Interviewer: The target is a GNAT superfamily N-acetyltransferase from Hyphomicrobiales: MEMGDGRSFRRPSERRHGLGCKLDTAQPLPHPAEMLPVFEILEPTDEERNKVLALLLDFNALHTAHVIDRPHLGIVLKDPNTSEIIGGLYAVDEYNWLFIKYVIVPSALRGKGFGTKLMNEAERIARERAYVGIFLDTFDFQAKPFYLKLGFEQFGELEGDEQTPRRFFLKKVLSGE

The starting design is a 76-residue minibinder: SAALVRELRRQLREELEEKEGFRVRIEVVHEDDDGNVELFVVLENLNASRVVMLLVAVQNYPDVDALADMLVEASR

Predicted starting complex, target first:
């Protein structure tokens, strides 16, 4: 495997450099199998996933001045009668962009402006913590027009078909404001 | 309602902002002639990067003390 550049990828199959590579010396050559990685396709454990992430973050740290020290952001909607979490937003620091990974408002509270309040709170915090901007993705059956009204702009799309929903990538730049 | 919100803010300032490092915001989102009041409450823990939002029907609580106690518990 080469590729220390941090992109997602898979390696080609194990290569064998036949053991028949001989020299006119008394010393044996290293066996090719000792130098080749073994590839496994598996459902990963949390530990395996975290190891892959750690390797990526180590590589990325060589190429960025970003200090990843902003805590993850959780904004939760709680039912005051039950204390249950019934919706909210989860976001992380992606190299100075606030990446909103999850956002959901229960259907019973739609039309009352809670989605806007949730996003406005995320934006206020993003400005307060000096993020460059906010980005997210959303499906066509979700609420692209909602984000556009909040000043997000589309910068990408994954085209859909009859079995694959379209996915939009939206951003709102905050730097320079 | 204004007096109620003012007293609620006072109690939450003491219990959450000053003692626990929260920022508290309260918005009246509904108030009718029958005395029904709905509040949107935001409890931001400045030390933990965590925000709790609640929609509260004030009439479901016997007094401001009970409402403040619920909000303090919800902040955890």
């Amino acid at each position: 495997m080469e590729m220390g550049d941090g992109r997602s990828f898979r390696r080609p199959s194990e290569r064998r450099h036949g053991l028949g590579c001989k020299l006119d010396t008394a010393q044996p050559l290293p066996h090719p199998a000792e130098m080749l990685p073994v590839f496994e396709i598996l459902e990963p454990t949390d530990e395996e996933r975290n190891k892959v992430l750690a390797l990526l973050l180590d590589f990325n740290a060589l190429h960025t001045a970003h200090v990843i020290d902003r805590p993850h952001l959780g904004i939760v909607l709680k039912d005051p009668n039950t204390s249950e979490i019934i919706g909210g937003l989860y976001a992380v620091d992606e190299y100075n962009w606030l990446f909103i990974k999850y956002v959901i408002v229960p259907s019973a509270l739609r039309g009352k402006g809670f989605g806007t309040k949730l996003m406005n709170e995320a934006e206020r915090i993003a400005r307060e913590r000096a993020y460059v901007g906010i980005f997210l993705d959303t499906f066509d059956f979700q609420a692209k027009p909602f984000y556009l009204k909040l000043g997000f702009e589309q910068f990408g799309e994954l085209e859909g078909d009859e079995q694959t929903p379209r996915r939009f990538f939206l951003k709102k730049v905050l730097s320079g404001e | 309602s204004a007096a109620l919100v003012r007293e609620l803010r006072r109690q939450l300032r003491e219990e959450l902002e000053e003692k626990e490092g929260f920022r508290v915001r309260i918005e009246v989102v509904h108030e009718d002639d029958d005395g029904n009041v709905e509040l949107f409450v935001v409890l931001e823990n400045l030390n933990a990067s965590r925000v709790v939002m609640l929609l509260v029907a004030v009439q479901n609580y016997p007094d401001v003390d009970a409402l403040a106690d619920m909000l303090v518990e919800a902040s955890r």

How does it sit on the target?

Designer: It has no reliable placement, so its contacts are unknown. All structures and outcomes here are computed, with each effect judged by a predicted interface score and none confirmed by experiment.

Interviewer: What does V42R do, in the binder's second strand?

Designer: It is inferior by the score. The placement stays uncertain, so no contact explains why.

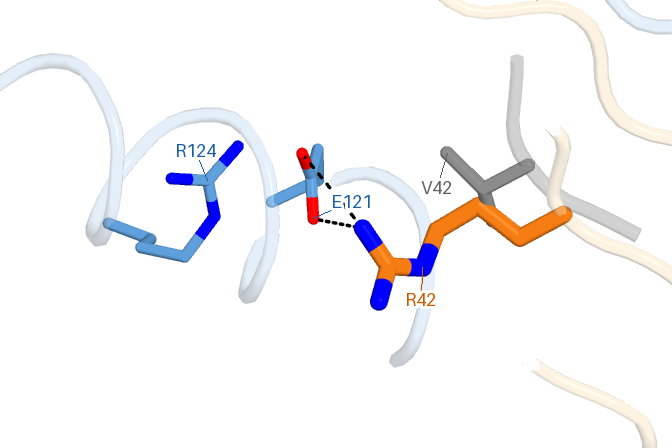
V42R near target E121 and R124, with the old side chain gray, the new one orange and target residues blue. Dashes in these pictures mark polar contacts in a single prediction; the text follows the consensus of the predictions, so the two can differ.

Interviewer: And V52T, in the third strand?

Designer: It scores about level. Threonine adds a hydroxyl while keeping valine's branched shape, but no clear pose emerges, and it is not kept.

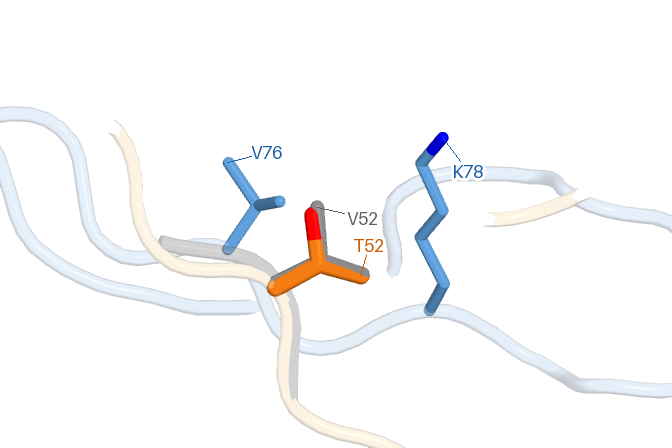
V52T beside target V76 and K78.

Interviewer: What about E44A, removing a negative charge from the second strand?

Designer: The score is essentially unchanged and the pose unresolved. The start remains the baseline.

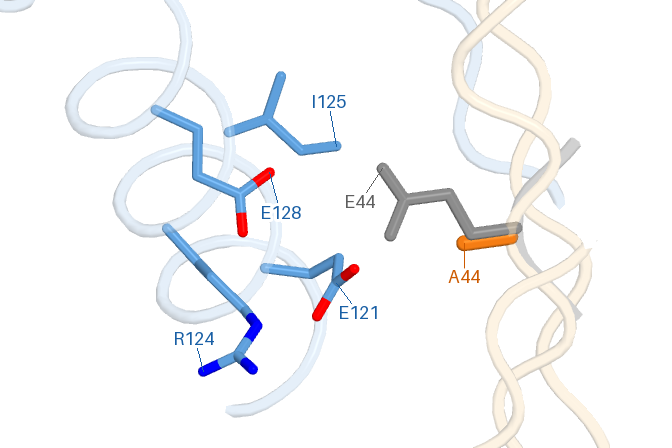
E44A with target E121, R124, I125 and E128.

Interviewer: Suppose the third strand takes R50K and V51K.

Designer: That is expected to hurt. Losing a hydrophobic, strand-favoring valine could matter, but without a dependable pose or separate mutants, that is a guess.

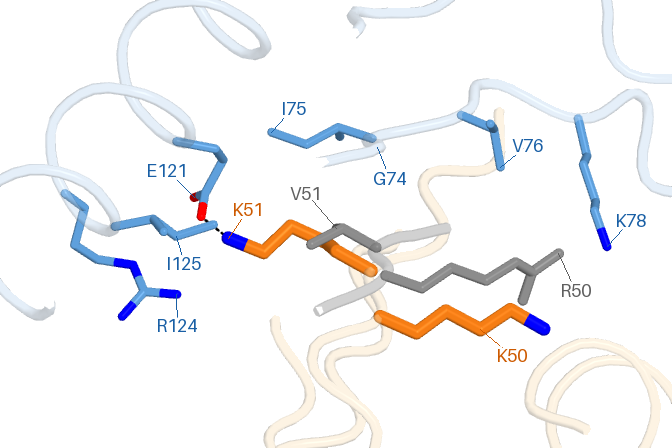
R50K and V51K near target G74, I75, V76 and E121.

Interviewer: How about F40D in the second strand, V52Y and M53T in the third, and R76L at the binder's end?

Designer: This mutant is inferior by the score. It also lacks a settled position, and no single substitution can be blamed.

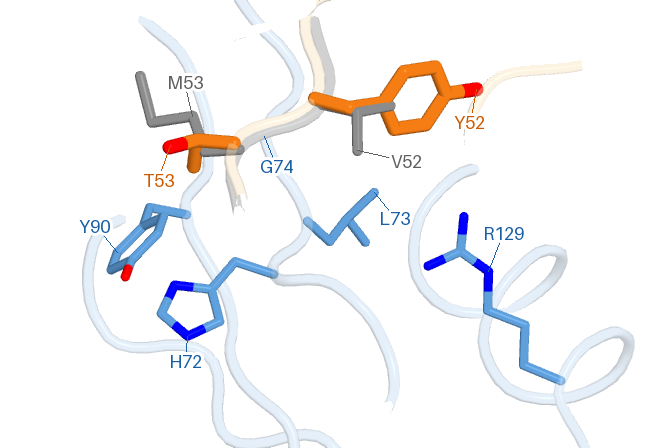
M53T and V52Y, with the old binder laid onto the new pose, near target H72, L73, G74, Y90 and R129.

Interviewer: And E44M with L54P, in the second and third strands?

Designer: The pair is expected to hurt. Proline removes a backbone hydrogen-bond donor and may disturb the strand, though there are no trustworthy contacts to consult.

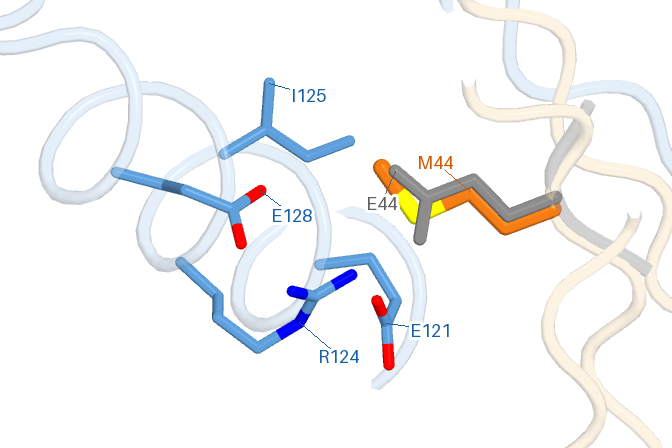
E44M with target E121, R124, I125 and E128.

Interviewer: D33E lengthens an acidic side chain in a binder loop. What happens?

Designer: It makes little difference to the score, and the placement is still undefined. The starting design stays.

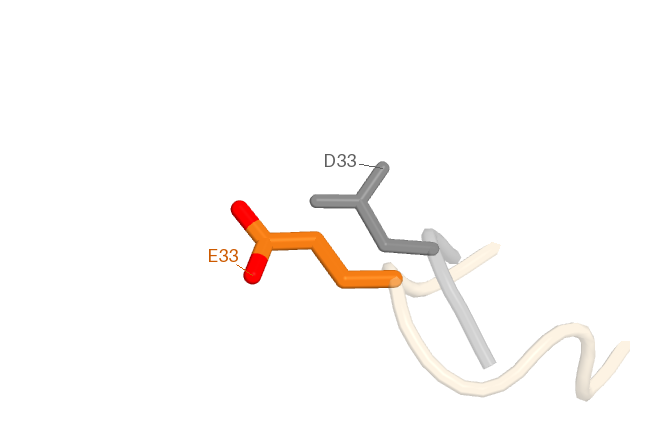
D33E, with no target residue close enough to draw.

Interviewer: What about A74N, in the second helix?

Designer: It is superior by the score and becomes the baseline, now with a defined pose. Binder N74 rests against target K78 and S83, with a backbone hydrogen bond to K78 and a hydrogen bond to S83. Its amide plausibly helps anchor the helix at this polar patch.

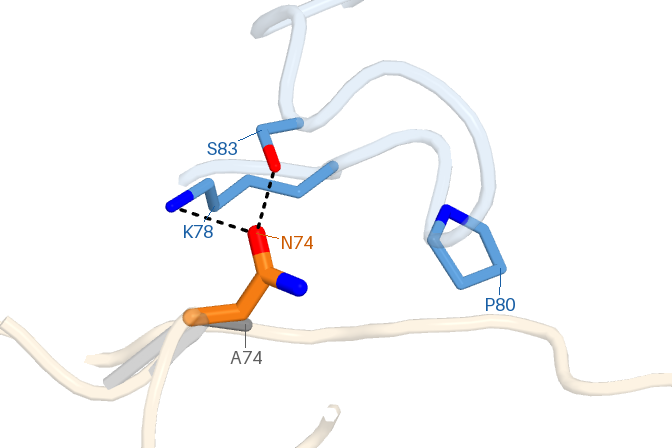
A74N beside target K78, P80 and S83.

Interviewer: Take E27R, in the first strand, with V52M. What do the old residues touch?

Designer: Binder E27 forms a salt bridge with target K117, and binder V52 lies against target V76 and K78. The mutant is far inferior by the score and loses its defined pose. Turning attraction to K117 into repulsion is a likely cause, though the methionine may contribute.

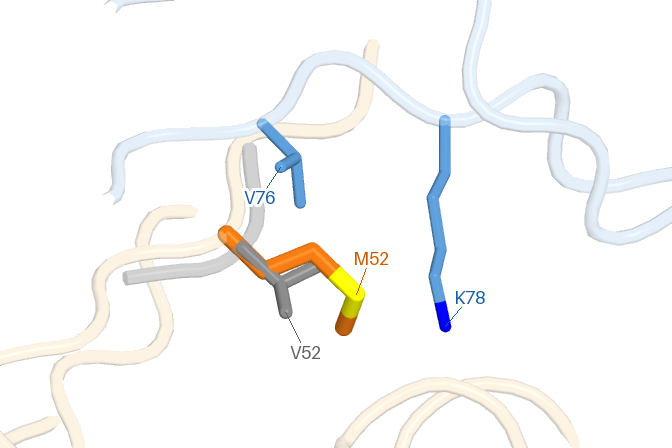
V52M beside target V76 and K78.

Interviewer: And R50L, where the arginine only grazes target G74 and V76?

Designer: It is expected to help greatly and is carried forward. Leucine settles against both residues, and binder V51 gains contact with target E121. A compact hydrophobic side chain probably suits this nonpolar stretch of strand better than a long, charged one.

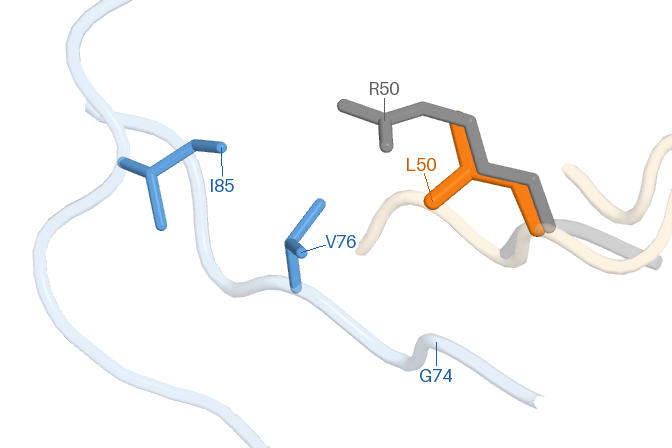
R50L with target G74, V76 and I85.

Interviewer: What of E14R in the first helix and N60R in a loop, where neither old residue consistently touches the target?

Designer: The pair is superior by the score, and both join the baseline. Binder R14 has no lasting contact, and R60 just brushes target N81, so the contacts do not explain the gain.

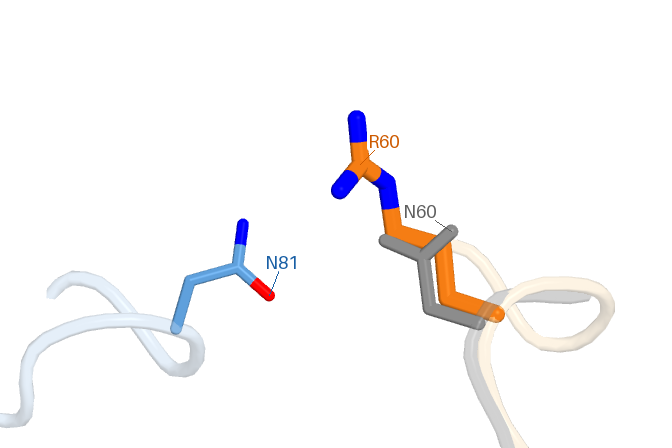
N60R near target N81.

Interviewer: Now consider V51I, R60Q, A68V and N74A together.

Designer: Binder V51 pairs its backbone with target G74 and V76 and touches I75 and E121. Binder R60 skims target N81, binder N74 holds target K78 and S83, and A68, in the second helix, has no regular partner.

The combination is expected to hurt badly and is dropped. Binder I51 keeps the backbone pairing but loses target E121, while binder A74 retains only its backbone bond. Binder Q60 gains a hydrogen bond to target N81, but the salt bridge from binder R23 to target E128 disappears. Undoing the helpful asparagine is a reasonable suspect, though it is not isolated here.

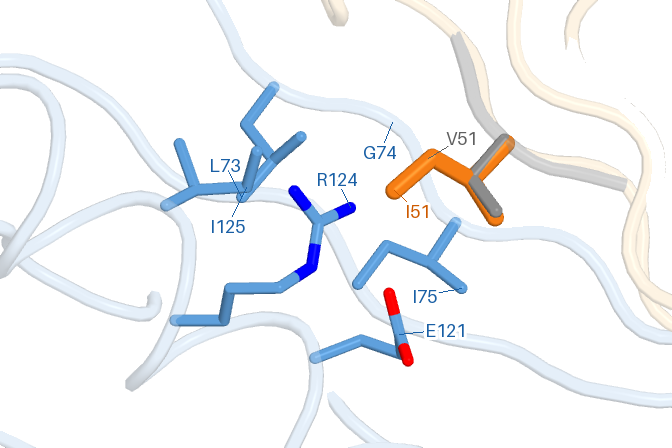
V51I among target G74, I75, E121 and I125.

Interviewer: How about V52T, M53F and A57P in the third strand, plus A68F?

Designer: Binder V52 touches target V76 and K78. Binder M53 pairs its backbone with those two and nestles among target I75, L77, L118 and E121. Neither alanine has a steady contact.

This mutant is superior by the score, so all four are kept. Binder F53 preserves methionine's contacts and adds target K117, while binder T52 keeps valine's partners. Binder P57 grazes target P80, binder F68 has no stable contact, and binder N74 gains a hydrogen bond to the P80 backbone. The ring at 53 may better fill the space between the target's strand and helix, but the gain belongs to the group.

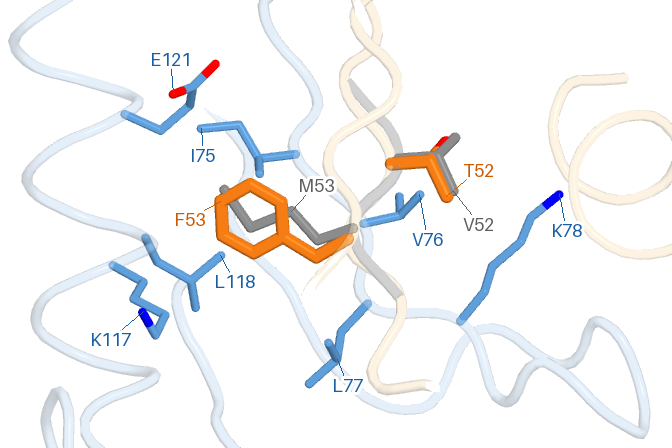
M53F and V52T with target I75, V76, L77, K78, K117, L118 and E121.

Interviewer: What does F53V alone do in that space?

Designer: It is far inferior by the score, so phenylalanine stays. Valine keeps the backbone pairing, still touches target I75 and L77 and adds F114, but loses K117, L118 and E121. Elsewhere, binder V51 loses target E121 and binder N74 its bond to target P80, while binder V42 and Y61 gain contacts. Valine appears too short to span the space.

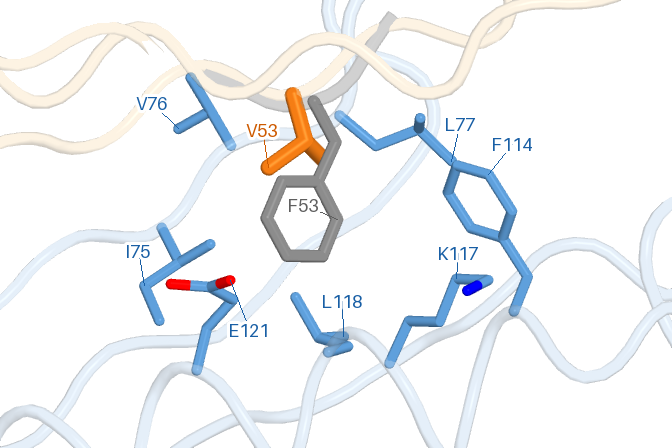
F53V with target I75, L77, F114, K117, L118 and E121.

Interviewer: And E38D and F40S in the second strand, with L50M and N74F?

Designer: Binder E38 scarcely reaches target K112, and binder F40 leans on target F114 and K117. Binder L50 covers target G74 and V76, while binder N74 bonds to target K78, P80 and S83.

This mutant is expected to hurt severely, and no reliable pose remains. Losing aromatic packing and the amide's hydrogen bonds could both matter, but their effects cannot be separated.

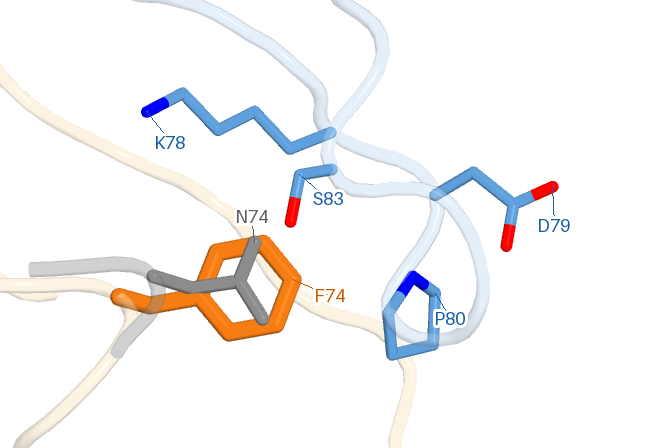
N74F near target K78, D79, P80 and S83.

Interviewer: Which design is best overall?

Designer: The one carrying E14R, R50L, V52T, M53F, A57P, N60R, A68F and A74N. It is far superior to the start by the score, with a confidently predicted interface: SAALVRELRRQLRRELEEKEGFRVRIEVVHEDDDGNVELFVVLENLNASLVTFLLVPVQRYPDVDALFDMLVENSR

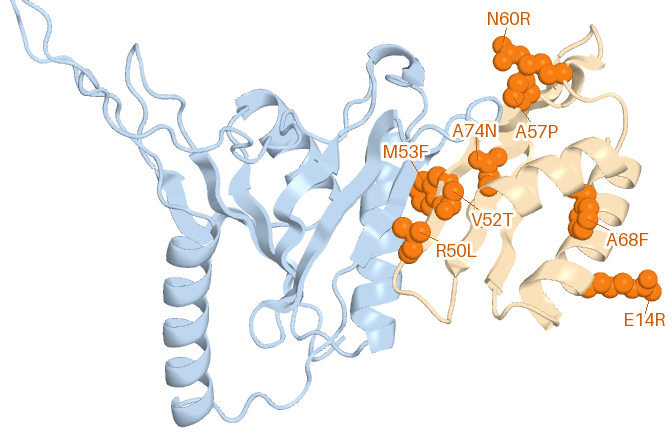
The final complex, with the target pale blue, the binder pale orange and side chains that differ from the start as orange spheres.

Interviewer: What does this target want from a binder?

Designer: The predictions favor a strand whose backbone, at binder positions 51 and 53, pairs with target G74, V76 and K78. Single substitutions support three side chains: leucine at 50 over target G74 and V76, a large hydrophobic residue such as phenylalanine at 53 reaching toward target L118, and asparagine at 74 bonding to the target loop around S83.

Other support comes mainly from modelled contacts. Binder F40 and L55 cover target F114, and binder L54 and M70 meet target P80. Binder R23, R25, E27 and E44 form salt bridges with target E128, E121, K117 and R124, respectively.

The predictions disfavor arginine at 50 and a small side chain at 53. Less certainly, because those substitutions come in groups, they argue against reversing the charge at 27, replacing valine at 51 or removing the ring at 40.